The target is an ESAT-6-like protein from Lachnospiraceae.

Target sequence: MAERMANNLESFNGDIDEYRVHLQQLTDHFNEMITHMSELNSMWEGEAHNDFLSTFEVDKSKTFAMLDDFKKVLSELEFAHTEYSQCENNISNMIEEMSV

Starting antibody Fv: VH: QVQLVQSGAEVKKPGSSVKVSCKSSGGSFKNLGISWVRQAPGQGLDWMGGIFPVFESTAYAQKFQGRVTISADIFSNTAYMELNSLTSEDTAVYFCARMKMIDLDVVMDVWGQGTTVTVSS VL: QSALTQPPAVSGTPGQRVTISCSGSDSDVGYLDINWYQQFPGTAPKLLIYSNNKRHSVVPDRFSGSKSGTSASLAISGLQSEDEAEYYCAAFMGRYQVHVFGGGTQLTVL

In silico complex, binder last:
Amino acid sequence: MAERMANNLESFNGDIDEYRVHLQQLTDHFNEMITHMSELNSMWEGEAHNDFLSTFEVDKSKTFAMLDDFKKVLSELEFAHTEYSQCENNISNMIEEMSV
Amino acid sequence: QVQLVQSGAEVKKPGSSVKVSCKSSGGSFKNLGISWVRQAPGQGLDWMGGIFPVFESTAYAQKFQGRVTISADIFSNTAYMELNSLTSEDTAVYFCARMKMIDLDVVMDVWGQGTTVTVSS
Amino acid sequence: QSALTQPPAVSGTPGQRVTISCSGSDSDVGYLDINWYQQFPGTAPKLLIYSNNKRHSVVPDRFSGSKSGTSASLAISGLQSEDEAEYYCAAFMGRYQVHVFGGGTQLTVL
Repeated sequence: MAERMANNLESFNGDIDEYRVHLQQLTDHFNEMITHMSELNSMWEGEAHNDFLSTFEVDKSKTFAMLDDFKKVLSELEFAHTEYSQCENNISNMIEEMSV
Repeated sequence: QVQLVQSGAEVKKPGSSVKVSCKSSGGSFKNLGISWVRQAPGQGLDWMGGIFPVFESTAYAQKFQGRVTISADIFSNTAYMELNSLTSEDTAVYFCARMKMIDLDVVMDVWGQGTTVTVSS
Repeated sequence: QSALTQPPAVSGTPGQRVTISCSGSDSDVGYLDINWYQQFPGTAPKLLIYSNNKRHSVVPDRFSGSKSGTSASLAISGLQSEDEAEYYCAAFMGRYQVHVFGGGTQLTVL
């Protein structure tokens, strides 16, 4: 029981770390896209340029909001891991108290 | 190597406005854009606002909303900050800084030299 | 009031290790990464630390950052008289595309 719970918590912590790495990769790709779009935008003029600016501004703002939401999810996962670890410690202590 | 060079010191009367320029040399506004940060004598850093020049989008701190206008000319690599209705409380050094996205963070990695604005009667 | 809280002053002696705290007091900034700036009198700030604990280029490795929960810390080991400066923490709120600075901490080397 205790060994299986410890392995599950370690696996959960590993999944949290993987989530963090993927979030950093997503952010890196977003930064690359901003750079490329900036270079493309500097080569345009006219109505197509205005439509491009409006569309990309909306998408940029949505992406920043989504990245903040993903950071909140990461924080919530870290809190959940802490709560599970506390619950396991409490159960382990209760079992030890019963072993008389 | 990116450098930011700001316009020179200004002395202003109450009720007037000031416009400070910030020119990028050694590179264009590649990543995000330019922030403006001020520091009154003996005080901390106070973020005023910023612009993403390619997207012509601005964000302002609530404290400065309605008094500050930030603009940019992408072709000259120059950003501008105009502050209206000056009072003596606006006496400060005004910095521009380049915003850069790194990992999950956005930082101000290159700073201008600062522009001193003095408001006195 | 700033959403990031720093002590107004800290001090230490040469060779000592000192820390400067920065805490997010609400849910809007507490989960955000922290960056740190050093400012000498009469000069512009300069980036020291980004992403909580990563040193910007050419920053000595005696400067380090950490974050636990909503509390961040800048540590300076092997304190030198040249480290006497003002230090600011900051965060970027992507949802609003705005930056927040802490109130600043004056470090005095005795």

All structures here are computed rather than measured, so read every effect on binding as a prediction.

The first mutant is H:F55S + L:F92L + L:R95E (H: and L: mark the binder's heavy and light chains, unprefixed residues are the target's, and each chain is numbered sequentially). H:Phe55 rests against Ile34 and Phe56, L:Phe92 lies on Phe64, and L:Arg95 makes a backbone hydrogen bond with Asp68. This variant is dropped, as it is predicted to bind far worse than the start. No reliable binding pose emerges. Losing two aromatic rings and placing an acid near Asp68 could each hurt, but their effects cannot be separated.

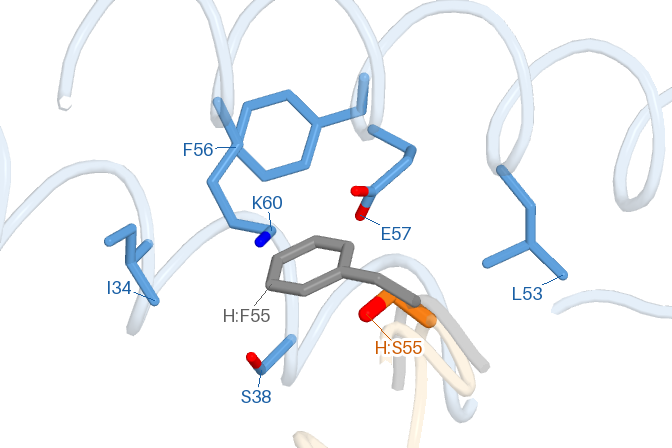
H:F55S laid onto the earlier pose beside Ile34, Ser38, Leu53, Phe56, Glu57 and Lys60, with the old side chain gray, the new one orange and target residues blue. The close-ups each come from a single predicted structure, whose polar contacts are dashed; the description keeps to bonds found in a majority of the models.

L:G94K replaces a glycine that forms a backbone hydrogen bond with Asp68. Should the binder carry it, its predicted affinity falls sharply. The complex no longer settles into a clear arrangement. A lysine might seem a natural partner for aspartate, but the loop may lack room for it or need glycine's backbone freedom.

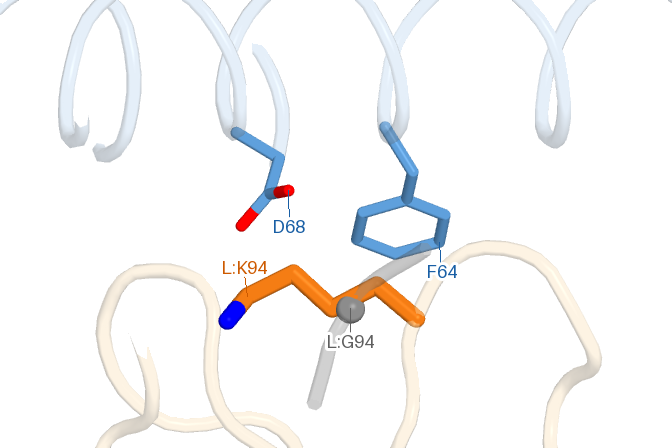
L:G94K beside Phe64 and Asp68.

In L:L32V + L:G94N + L:R95N, the original leucine grazes Asp68 and Lys71, while the glycine and arginine both make backbone hydrogen bonds with Asp68. With these mutations, the modeled complex seems much more loosely bound, and its geometry is uncertain. Disturbing the loop at Asp68 is a plausible cause, though no single mutation can be blamed. The start remains the running best.

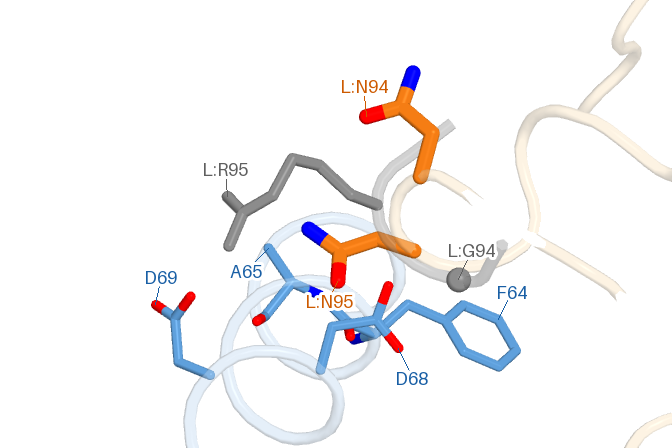
L:R95N and L:G94N laid onto the earlier pose, near Phe64, Ala65, Asp68 and Asp69.

H:D103Y changes a CDR-H3 aspartate that sits close to another negative charge, Asp28. In this mutant, predicted binding is enhanced, and it becomes the running best. The tyrosine lies against Gln24, probably trading repulsion for useful contact. Elsewhere, H:Val54 gains Met37 and Phe56, H:Phe55 exchanges Ile34 for Leu53, L:Tyr31 leaves Lys71, and L:Gln97 loses its hydrogen bond to Lys60.

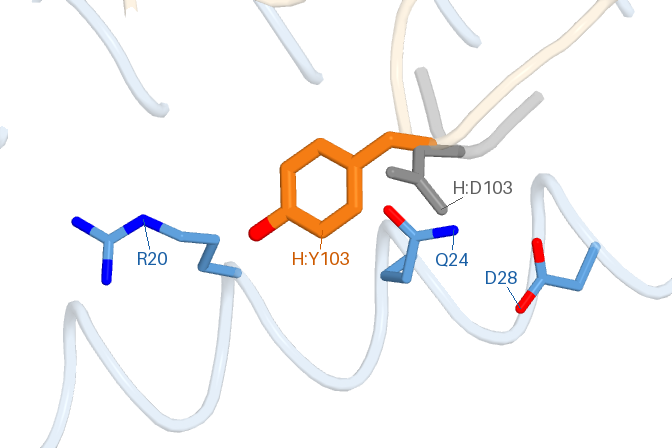
H:D103Y with Arg20, Gln24 and Asp28.

H:L104N alters the neighboring leucine, which nestles against Leu23 and Gln24 and has a backbone hydrogen bond with Lys71. The computed call on binding is unfavorable. Asparagine keeps the backbone bond and adds a hydrogen bond to Thr27, while H:Asn31 gains one to Ser38. These polar contacts apparently do not repay the lost nonpolar packing, so leucine stays.

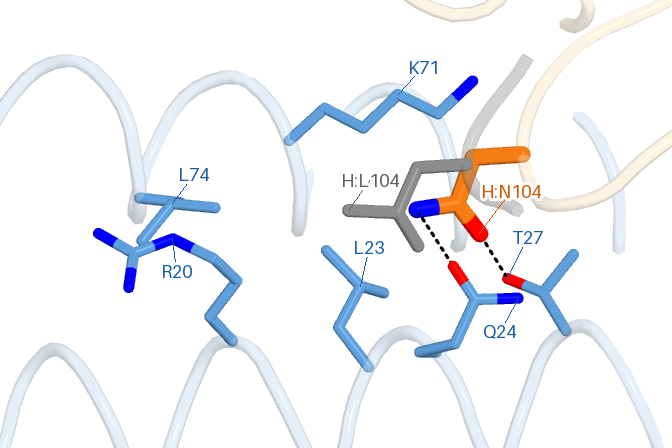
H:L104N among Arg20, Leu23, Gln24, Thr27, Lys71 and Leu74.

H:P53G removes a CDR-H2 proline that only brushes Ile34, Ser38 and Lys60. This variant's predicted binding is about on par with that of the running best. Glycine makes no lasting target contact, and H:Val54 loses Met37. The proline seems to contribute little, but with nothing gained the mutation is not carried forward.

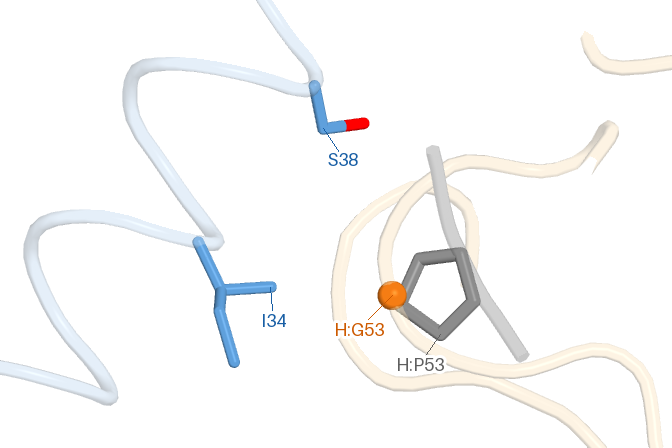
H:P53G near Ile34 and Ser38.

L:G94A adds a methyl group to the glycine whose backbone bonds with Asp68. The variant is one to drop, with far worse predicted binding. It has no dependable pose. Since even small, uncharged alanine is rejected, lysine's length and charge are unlikely to be the whole problem here. A very tight fit, or backbone angles that only glycine adopts easily, would explain both results.

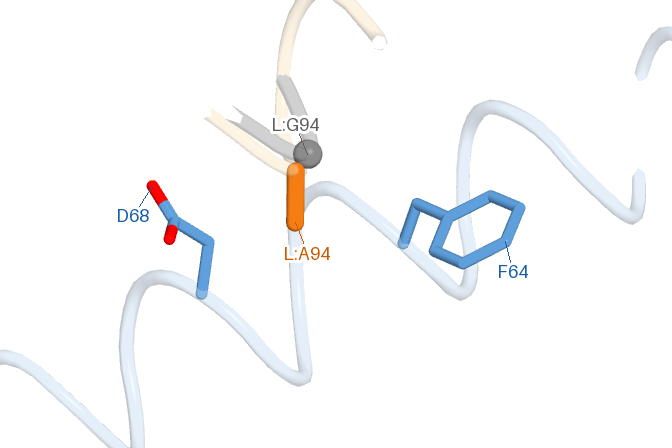
L:G94A beside Phe64 and Asp68.

H:Y103L exchanges the ring lying against Gln24 for a branched aliphatic side chain. Should the binder carry it, its affinity is expected to fall steeply. The antibody cannot be placed on the target with confidence. Removing the original negative charge thus seems insufficient, and a flat ring may matter. The contacts do not explain why the loss is so large.

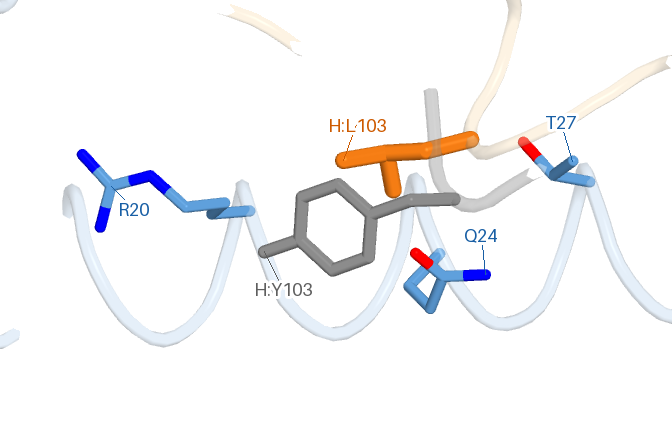
H:Y103L with Arg20, Gln24 and Thr27.

H:Y103F + L:Y31S + L:G94L alters three loops: H:Tyr103 touches Gln24, L:Tyr31 lies along Lys72 and Ser75, and L:Gly94 bonds with Asp68. With this set, the predicted complex seems far more loosely bound. In a shifted pose, phenylalanine meets Arg20, Leu23, Gln24 and Leu74, serine keeps only Lys72, and leucine touches Phe64, Leu67 and Asp68 without the backbone bond. H:Glu56 and H:Leu104 gain contacts, but H:Val54 leaves Met37, Ser38 and Phe56. The single mutants make the missing glycine a likely culprit, so phenylalanine cannot be judged from this result.

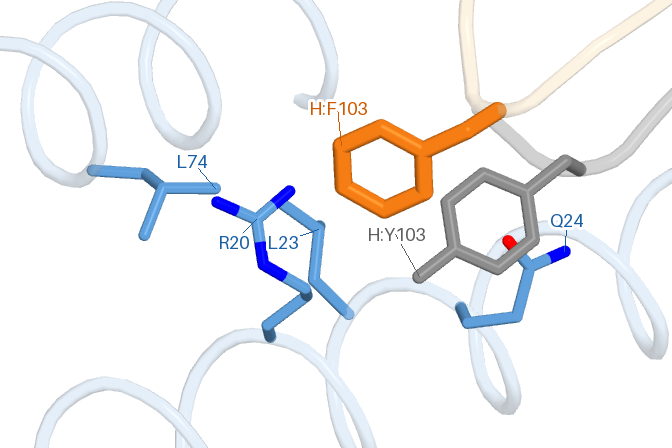
H:Y103F among Arg20, Leu23, Gln24 and Leu74.

L:Y31W enlarges the CDR-L1 ring that lies along Lys72 and Ser75. For this mutant, computed binding is enhanced, and the mutation joins H:D103Y in the running best. Tryptophan retains both contacts, reaches Glu76 and Phe79, and adds a backbone hydrogen bond with Ser75. H:Phe55 also picks up Met37. The broader indole probably helps by covering another turn of the target helix.

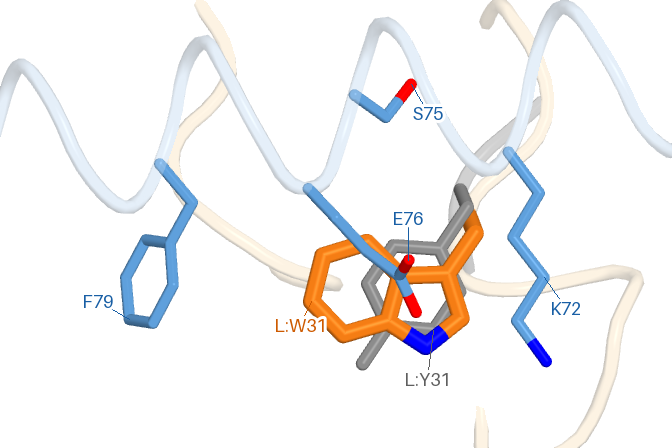
L:Y31W against Lys72, Ser75, Glu76 and Phe79.

H:F55Y adds a hydroxyl to the ring seated among Met37, Leu53 and Phe56. Its predicted effect on binding is unfavorable, and phenylalanine stays. Tyrosine touches the same residues, so the contacts do not explain the decline. One possibility is the cost of stripping water from a hydroxyl in a hydrophobic patch.

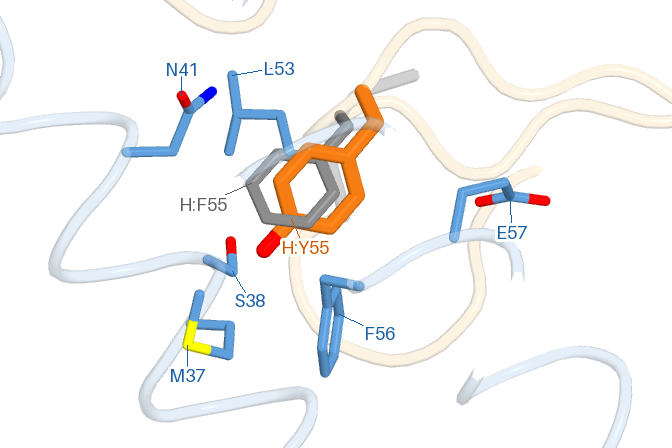
H:F55Y with Met37, Ser38, Asn41, Leu53, Phe56 and Glu57.

In H:S57W + H:L104I + L:Q97E, the original serine hydrogen-bonds to Glu57 and Lys60. The leucine contacts Leu23, Gln24 and Lys71, and the glutamine bonds to Ser61 while leaning on Phe64. This variant's modeled binding is stronger than that of the running best, and all three mutations are carried forward. H:Trp57 gives up the hydrogen bonds and spreads over Phe56, Glu57 and Lys60. H:Ile104 preserves leucine's contacts, while L:Glu97 preserves glutamine's and adds a salt bridge to Lys60. The larger ring and the charge pair are both plausible contributors, but neither is tested alone.

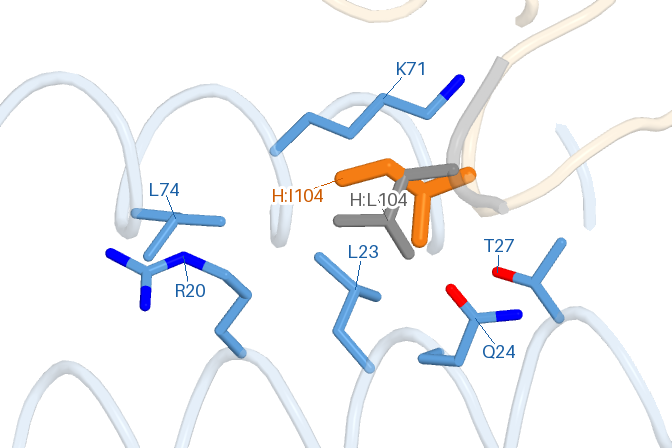
H:L104I among Arg20, Leu23, Gln24, Thr27, Lys71 and Leu74.

H:M101E puts an acid in place of a methionine tucked against Phe30, Asn31 and Phe64. This variant is dropped, being predicted to bind worse. Glutamate holds only Asn31, and H:Tyr103 loses a contact with Arg20, although H:Ile104 gains Thr27. The two target phenylalanines likely suit a flexible nonpolar chain better than a carboxylate.

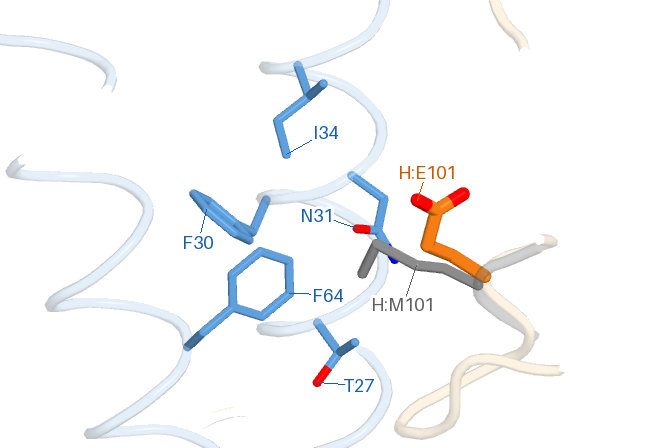
H:M101E near Thr27, Phe30, Asn31, Ile34 and Phe64.

L:E97P replaces the glutamate that pairs with Lys60, hydrogen-bonds to Ser61 and rests on Phe64. Should the binder carry it, its computed affinity falls a long way. Proline only skims Phe64, and the antibody shifts. H:Phe55 leaves Met37, Ser38 and Leu53, while H:Leu32, H:Phe52 and H:Val54 find new contacts. Proline can supply neither polar interaction, and its rigid backbone may also distort CDR-L3.

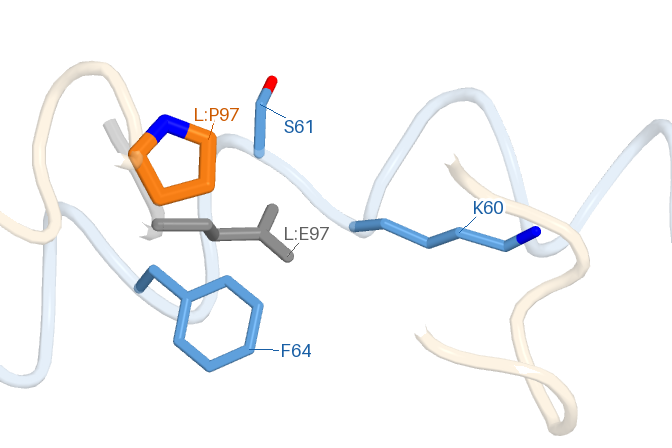
L:E97P beside Lys60, Ser61 and Phe64.

H:V54L + H:Y103T + L:W31Q changes the valine touching Ser38, the tyrosine against Arg20 and Gln24, and the tryptophan covering Lys72, Ser75, Glu76 and Phe79. With these mutations, the modeled complex seems much more loosely bound. Leucine keeps Ser38 and adds a backbone hydrogen bond with Asn41, and H:Met101 gains Thr27. However, threonine hardly reaches Thr27 and Asp28, and glutamine retains only Lys72 and Ser75. Losing both aromatic surfaces is the likeliest cause, though the individual shares are unknown.

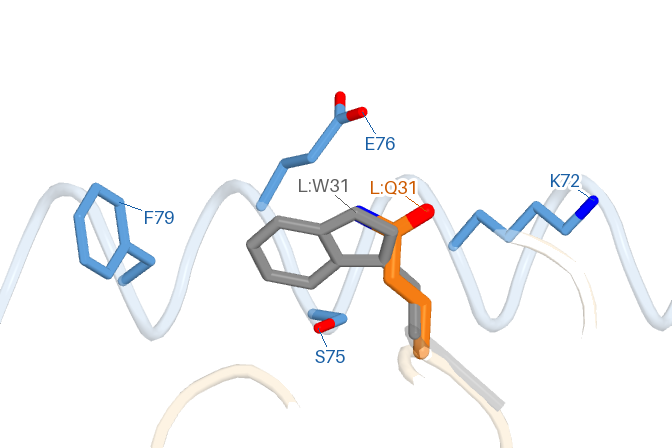
L:W31Q with Lys72, Ser75, Glu76 and Phe79.

The overall best design carries H:S57W + H:D103Y + H:L104I + L:Y31W + L:Q97E and is predicted to bind far better than the start.

Final sequence: VH: QVQLVQSGAEVKKPGSSVKVSCKSSGGSFKNLGISWVRQAPGQGLDWMGGIFPVFEWTAYAQKFQGRVTISADIFSNTAYMELNSLTSEDTAVYFCARMKMIYIDVVMDVWGQGTTVTVSS VL: QSALTQPPAVSGTPGQRVTISCSGSDSDVGWLDINWYQQFPGTAPKLLIYSNNKRHSVVPDRFSGSKSGTSASLAISGLQSEDEAEYYCAAFMGRYEVHVFGGGTQLTVL

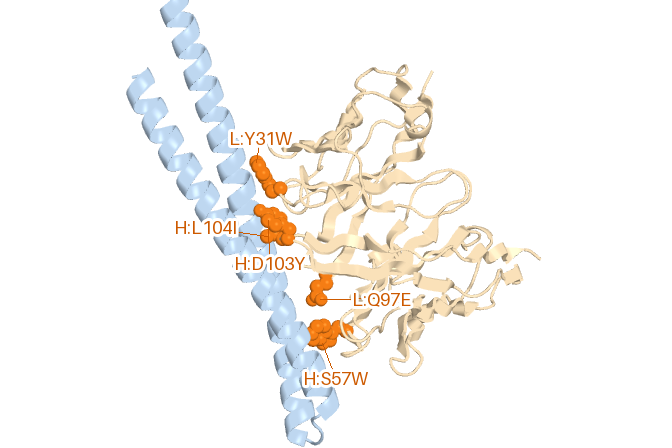
The whole final complex, with the target pale blue, the binder pale orange and side chains that differ from the start as orange spheres.

Against this helical target, the predictions favor broad aromatic and nonpolar side chains, supported by well-placed charges. The clearest gains come from tyrosine at H:103, against Arg20 and Gln24, and tryptophan at L:31, stretching from Lys72 to Phe79. The hydrophobic patches suit phenylalanine at H:55, methionine at H:101, and leucine or isoleucine at H:104. Tryptophan at H:57 and glutamate at L:97, both beside Lys60, are favored as part of a combination. Glycine is strongly preferred at L:94, where it and L:Arg95 hold Asp68 through backbone hydrogen bonds. In the final model, L:Arg95 also pairs with Asp69, L:Asp28 pairs with Lys72, and L:Phe92 rests on Phe64, though none of these three is tested alone.

The predictions argue against adding a side chain at L:94, placing proline at L:97, or giving up the rings at H:103 and L:31. They also disfavor an acid near Asp28 and added polarity at H:55, H:101 or H:104, even where it brings a new hydrogen bond.